# Reading an antibody interface on an Enterococcus YopX domain

The antibody Fv in this study covered a patch of strands, adjoining loops and helical residues on a YopX domain-containing protein from Enterococcus. That surface mixed aromatic and aliphatic side chains with charged groups and exposed backbone. All structures and binding outcomes here came from computation, and none was measured in an experiment.

Target sequence: MNKPKFRAWDKINQKMYQVSSIHIEDEYMYLFDKNIYEGEFTRKNEDVILMQYTGLKDDSEEQFEIYEKSIVKVVDNQGDYFIGVVEYFADENYPAFDIHAKYYKGWYFESNVLSEAKQNDTLSIYVIGDIYTTPELLSGVE

Starting heavy and light chains: VH: EVQLVQSGPELKKPGASVKVSCKASGYIFSVFNINWVRQAPGQGLEWMGWIDAFLGKITYADDFKGRFVFSLDTSVSTAYLQISSLKAEDTAVYYCERIANDSNWGQGTLVTVSS VL: DIQVTQSPSSLSASVGDRVTITCITSTDIYKKLNWYQQKPGKVPKLLISGASYLEPGVPSRFSGSGSGTDFTLTISSLQPEDVATYYCLQKYNRQWTFGQGTKVEIK

Backbone model:
Amino acid sequence: MNKPKFRAWDKINQKMYQVSSIHIEDEYMYLFDKNIYEGEFTRKNEDVILMQYTGLKDDSEEQFEIYEKSIVKVVDNQGDYFIGVVEYFADENYPAFDIHAKYYKGWYFESNVLSEAKQNDTLSIYVIGDIYTTPELLSGVE
Amino acid sequence: EVQLVQSGPELKKPGASVKVSCKASGYIFSVFNINWVRQAPGQGLEWMGWIDAFLGKITYADDFKGRFVFSLDTSVSTAYLQISSLKAEDTAVYYCERIANDSNWGQGTLVTVSS
Amino acid sequence: DIQVTQSPSSLSASVGDRVTITCITSTDIYKKLNWYQQKPGKVPKLLISGASYLEPGVPSRFSGSGSGTDFTLTISSLQPEDVATYYCLQKYNRQWTFGQGTKVEIK
């Protein structure tokens, strides 16, 4: 059972919000803000960057949700790790959430990094931020 | 720009203690590991272990269990190496290294132990 | 404990020569091997990760190869600025080990 879920980076407020609704024909959406009394406000599609939930949670005790553009730390059981960005690869005719190979040079993955990180007992994956809220996490990573 | 700036050289007597600092800048300190590496004068590199502030884990190389303690102060983005009960054979340059997708080294801290 | 035997301990070569440095491990390390360069009076610098991945900014005359227990760093055409001590680091089993180092000089 797949329940689509989204967050959006609001370019105007420079803040990440959960998405309440998407109005496809009229090209706007409602964003959730717990600090206002209706809980929602509107944004045009052009004023946000929309990000989809992958359906996967990280391996922390909190079990943070992994979204498009999440920055993750992937740790093996040998004391090694890499930091990468979760992306959706439809532009390359690969309709999946994954991590670009530039982030895990010298590592071997058979197909999908997110899938292997969740299925392989020797790997753990942790959400540490995202490219909009915490772009500085990528300093010295690329 | 990622930088690791270490504390200055130390001259100590046997039996004393020393604490080497490694101040990081240019990245988010709390999510990257810090390696410690020793190099005695005229000798090769020795891996001492690493500390991971994000997972709360420390690994010491077997030869460095005991008198060598790694710690962090994330509020000032600084890693520490403390050496107790100093011996003459502890005389070396001590490096911190941030290793992730790339590698950045501190400039090294010379610790000299002599009577 | 995984033993690492790096050879030779030193070498002298002419500018333009091909230089080969080896690391042999006591057990398979699944390409968990880095190569470092330390020029005289300088801090170490990572050249190669994962046995064969050349780090950004490292000249293309450097290459790494090998798998299992046998690993090689090659400098295809030695340059004067390549005078340094080179170290491998095995990163398997949570007890990581540097090789003893190889001092490279120009003759």

Residues are numbered sequentially along each chain, without an antibody numbering scheme. Antibody residues are marked heavy or light, and all others belong to the target. At the start, the heavy chain lay over K73, Y81, I83, Y126, I128 and L137, while the light chain met D76 through D80 and K105. Each step was made on the best design so far, called the baseline, and compared with it.

## Step 1: heavy I99F and light R94L

With heavy I99F and light R94L, computed binding went up. In CDR-H3, heavy F99 kept the isoleucine's backbone hydrogen bond to Y81 and added packing against that tyrosine, as suits an aromatic ring. In CDR-L3, light L94 gave up the arginine's contacts with N77 but still packed on Q78 and gained a backbone hydrogen bond to it. Light N93 lost its own bond to Q78, and light K32 its salt bridge to D80. Neither replacement could be credited separately, and both entered the baseline.

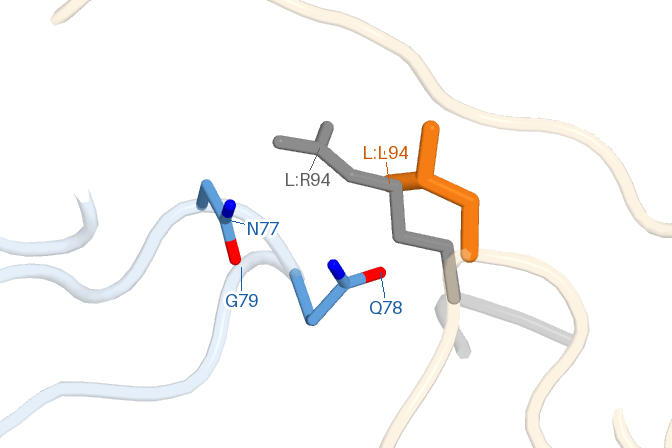
Light R94L near target N77, Q78 and G79, with the old side chain gray, the new one orange and target residues blue. The close-ups each come from a single predicted structure, whose polar contacts are dashed; some don't hold up in repeat predictions, and the text doesn't count them.

## Step 2: heavy V31Q and heavy A100I

Heavy V31Q with heavy A100I made the modelled interface deteriorate sharply. Heavy V31, in CDR-H1, had nestled against I128 and L137 and hydrogen-bonded through its backbone to K73, while heavy A100 had rested on Y81. The variant could not be placed reliably on the target. A polar glutamine among hydrophobic residues or crowding by isoleucine might have been responsible. Both were discarded.

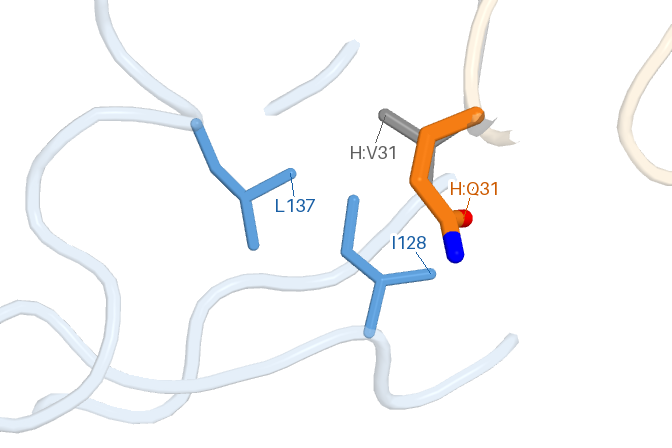
Heavy V31Q beside target I128 and L137.

## Step 3: heavy F99L and light Y53R

Predicted affinity fell steeply after heavy F99L and light Y53R. Heavy L99 retained the backbone bond to Y81 but no longer packed on it. In CDR-L2, light Y53 had covered K105 and G106, whereas arginine reached only K105, bringing like charges together. Light K32 regained D80, but packing on I83 and G79 was lost elsewhere. Losing either ring could have mattered, and the baseline stood.

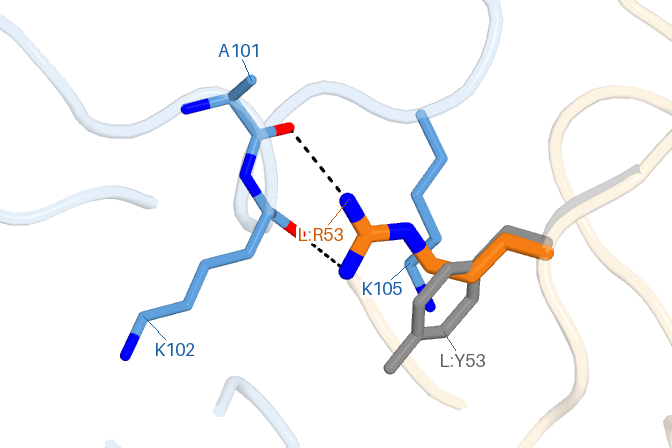
Light Y53R near target A101, K102 and K105, with the old binder laid onto the new pose.

## Step 4: heavy N101K and light N93L

The pair heavy N101K and light N93L was expected to reduce affinity greatly. Heavy N101 had packed against F82, I83 and V141 and hydrogen-bonded to the backbone of I83 and Y103, while light N93 had only grazed Q78. No dependable pose emerged. Lysine was the likelier cause, being too long and charged to mimic a compact amide, though it was not tested alone. Neither was kept.

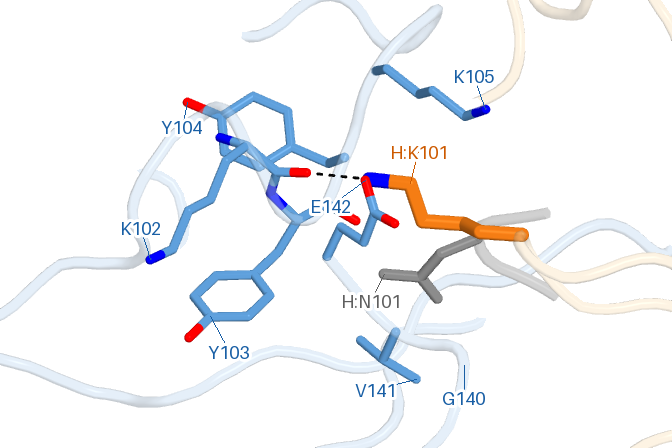
Heavy N101K among target K102 through K105 and G140 through E142.

## Step 5: heavy F99W

Computed binding went down with heavy F99W. Tryptophan preserved the packing and backbone bond with Y81 and even added a hydrogen bond to that residue's backbone, so the contacts did not explain the decline. The bulkier ring may have fitted less comfortably. Phenylalanine stayed.

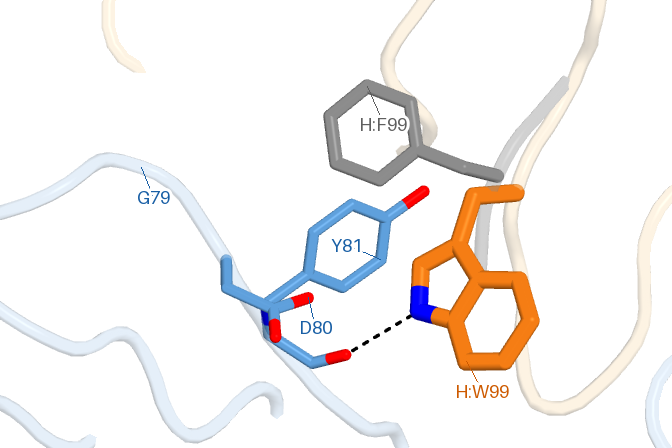
Heavy F99W beside target G79, D80 and Y81.

## Step 6: heavy I28T

The modelled interface improved with heavy I28T. In CDR-H1, isoleucine had leaned on the helical residues E136 and L137. Threonine still packed on L137 and hydrogen-bonded to the backbone of E136, although heavy N101 slipped off V141. A branched side chain bearing a hydroxyl plausibly suited this partly polar spot. The replacement joined the baseline.

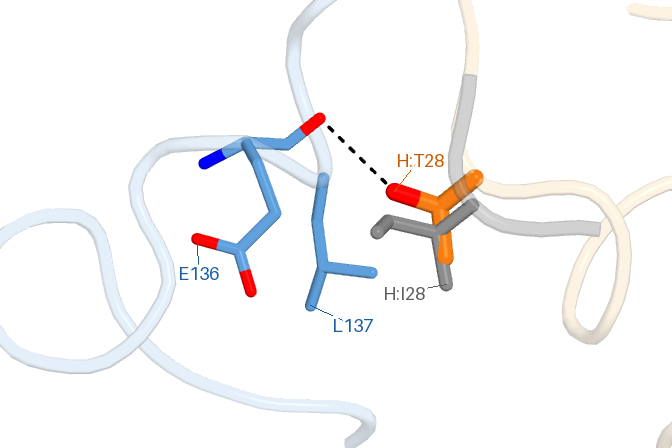
Heavy I28T next to target E136 and L137.

## Step 7: heavy G56L

Heavy G56L left predicted affinity essentially unchanged. Neither glycine nor leucine at this CDR-H2 position made lasting contact with the target. Heavy N101 recovered V141 while heavy T28 lost its bond to E136, suggesting that these contacts could shift with little net effect. Glycine was retained.

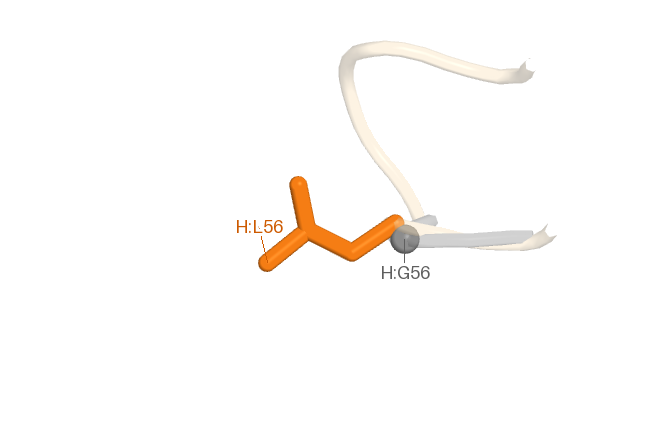
Heavy G56L, with no target residue close enough to be drawn.

## Step 8: heavy F99V and light Y53N

After heavy F99V and light Y53N, computed binding went down substantially. Heavy V99 held only the backbone bond to Y81, and light N53 touched K105 but not G106. Heavy A100 also left Y81, heavy N101 traded F82 for V141, and heavy T28 lost its hydrogen bond. As in step 3, two rings were removed together, so their contributions could not be separated. The baseline was unchanged.

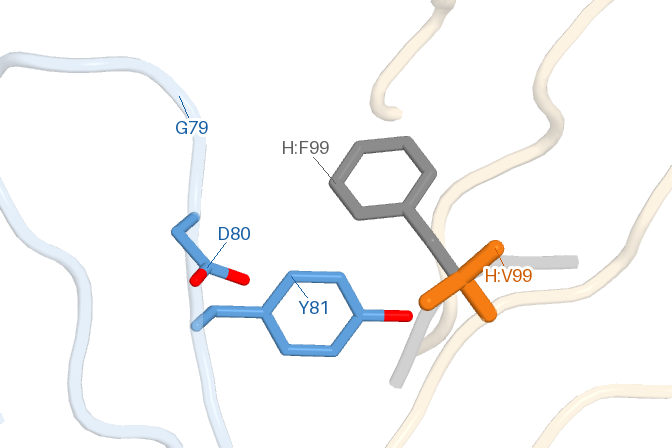
Heavy F99V near target G79, D80 and Y81.

## Step 9: heavy N33W and light P56Q

Combining heavy N33W with light P56Q caused a large fall in predicted affinity. Heavy N33, in CDR-H1, had hydrogen-bonded to K73 and engaged Y81 through both packing and a backbone bond. Light P56, in CDR-L2, had merely brushed K105. The variant found no convincing placement, perhaps because tryptophan overfilled a site suited to a small polar residue. Both were dropped.

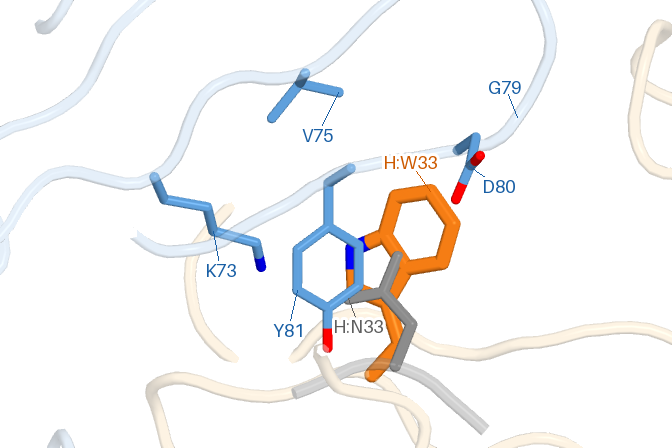
Heavy N33W among target K73, V75, G79, D80 and Y81.

## Step 10: light S52M

Light S52M was expected to reduce affinity. This CDR-L2 serine had hydrogen-bonded to Y108, whereas methionine made no stable contact, and neighboring light G50 lost its backbone bond to Y108 too. Heavy T28 and heavy F32 also lost contacts, while heavy N101 and light K32 recovered some. The longer, nonpolar side chain probably unsettled the loop's hold on Y108. Serine remained.

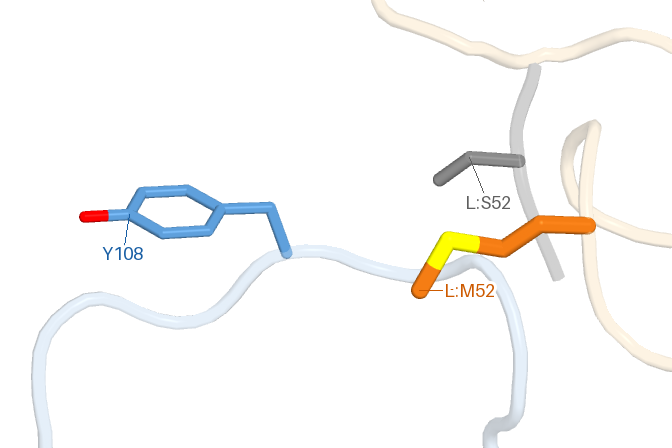
Light S52M beside target Y108.

## Step 11: heavy F32T and heavy L55N

With heavy F32T and heavy L55N, the modelled interface deteriorated severely. Heavy F32, in CDR-H1, had spanned Y81, I83 and V141, but threonine scarcely reached Y81 and I83. Heavy L55, in CDR-H2, had packed on V75 and Y126, and asparagine held neither. Both replacements removed hydrophobic coverage, which likely explained the result, and neither was carried forward.

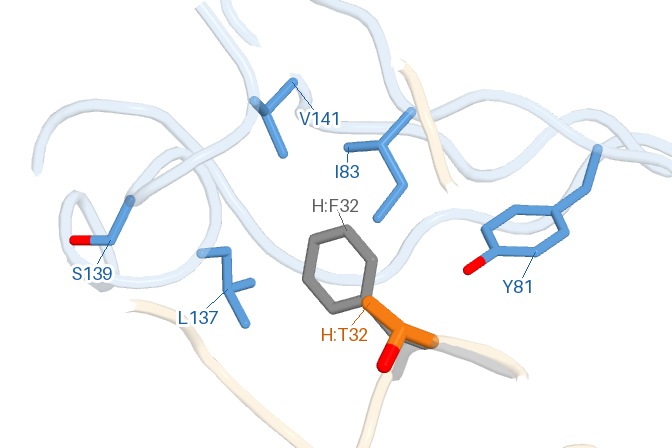
Heavy F32T near target Y81, I83, L137, S139 and V141.

## Step 12: light K32P and light Y53F

Predicted affinity dropped a long way with light K32P and light Y53F. Proline removed the CDR-L1 salt bridge from light K32 to D76. Light F53 packed on K105 and G106 just as tyrosine had, and light Y30 gained packing on Y108. Suspicion therefore fell mainly on the lost charge or proline's backbone constraint, although the missing hydroxyl could have contributed. The pair was set aside.

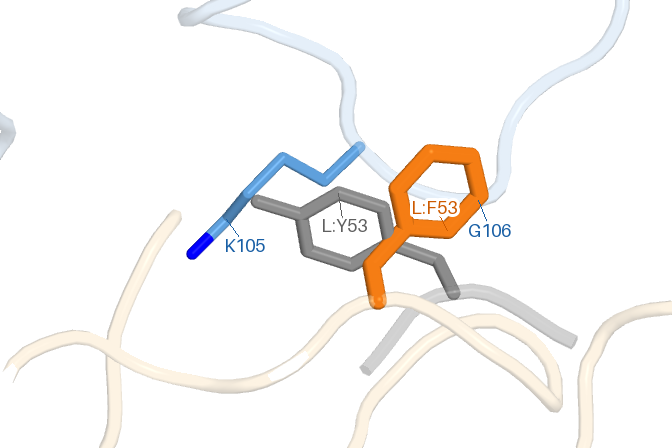
Light Y53F against target K105 and G106.

## Step 13: heavy D102S and light N93S

Together, heavy D102S and light N93S were expected to enhance affinity. Before and after, the heavy residue only skimmed G140 and the light residue only skimmed Q78. The gains appeared elsewhere: heavy V31 packed on I83, heavy A100 formed a backbone hydrogen bond to Y81, and heavy N101 regained V141. Smaller, neutral side chains may have let the CDR3 loops settle, though neither replacement was isolated. Both passed into the baseline.

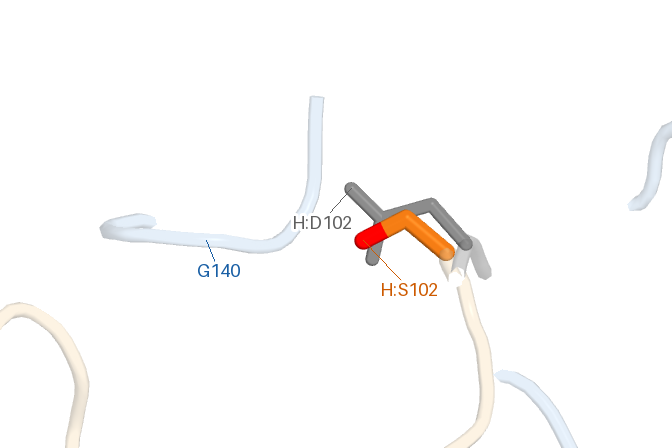
Heavy D102S near target G140.

## Step 14: light S52G and light Y53H

Computed binding held about level with light S52G and light Y53H. Glycine lost the serine's hydrogen bond to Y108. Histidine gave up the tyrosine's packing and hydrogen bond with K105, but kept G106 and both packed on and hydrogen-bonded to Y108. It may thus have compensated for the serine, a role nothing filled in step 10. The baseline stayed.

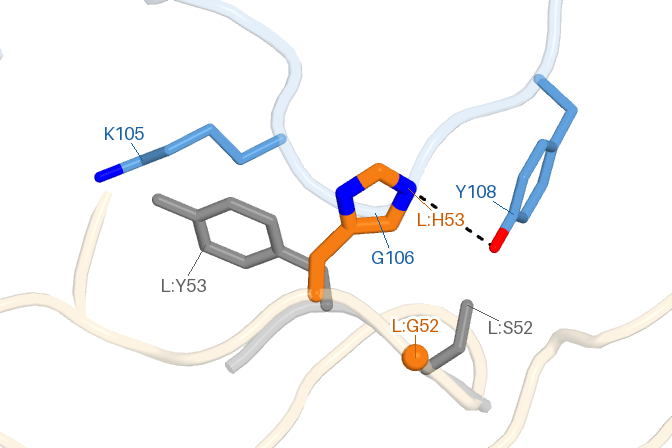
Light Y53H and light S52G near target K105, G106 and Y108.

## Step 15: heavy S102F and light Y92G

Heavy S102F with light Y92G made little difference to predicted affinity. Heavy F102 reached V141 and E142, while light position 92 remained marginal to Q78. Light Y30 gained packing on Y108 and light K32 a hydrogen bond to Q78, but heavy A100 and light L94 lost their backbone bonds. Gains and losses apparently balanced, and the pair was not adopted.

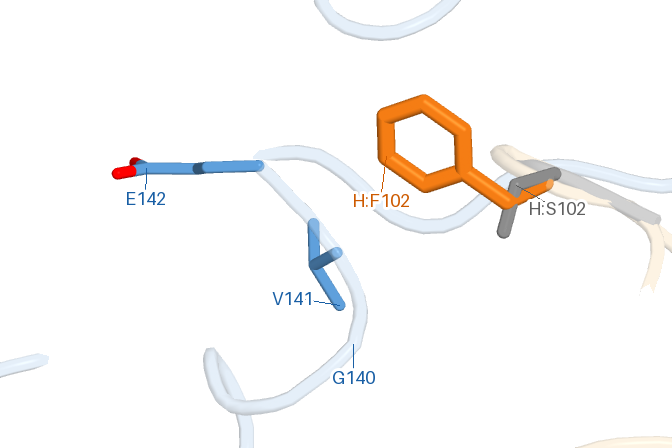
Heavy S102F beside target G140, V141 and E142.

## The resulting design

The best design came from step 13 and carried heavy I28T, I99F and D102S with light N93S and R94L. Its interface was modelled with confidence, and its predicted binding was far better than that of the starting antibody.

Final heavy and light chains: VH: EVQLVQSGPELKKPGASVKVSCKASGYTFSVFNINWVRQAPGQGLEWMGWIDAFLGKITYADDFKGRFVFSLDTSVSTAYLQISSLKAEDTAVYYCERFANSSNWGQGTLVTVSS VL: DIQVTQSPSSLSASVGDRVTITCITSTDIYKKLNWYQQKPGKVPKLLISGASYLEPGVPSRFSGSGSGTDFTLTISSLQPEDVATYYCLQKYSLQWTFGQGTKVEIK

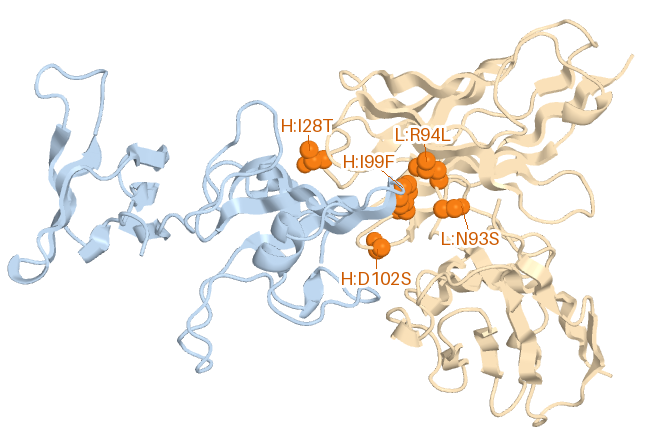
The whole final complex, with the target pale blue, the binder pale orange and side chains that differ from the start as orange spheres.

## What this target wants from a binder

The predictions favored hydrophobic coverage of the target's strands, centered on Y81. Phenylalanine suited heavy positions 32 and 99, with compact heavy V31 and A100 nearby and heavy F54 and L55 covering Y126, I128 and V75. Small polar residues fitted where hydrogen-bond partners lay close: heavy N33 at K73, heavy N101 at the I83 and Y103 backbone, and heavy T28 at E136.

The favored design also paired charges, with heavy D52 at K73, light K32 at D76 and light K91 at D80. Light L94 and W96 held the Q78 to D80 stretch, while a ring at light 53 and a hydrogen bond to Y108 accompanied the better predictions in CDR-L2. Serines at heavy 102 and light 93 helped as a pair.

The predictions argued most directly against tryptophan at heavy 99 and methionine at light 52. Less certainly, because the replacements came in pairs, they disfavored enlarging heavy 31, 33, 100 or 101, shrinking the hydrophobic residues at heavy 32, 55 or 99, and removing the light K32 charge or the ring at light 53. Extra bulk at heavy 56, away from the target, brought no predicted benefit.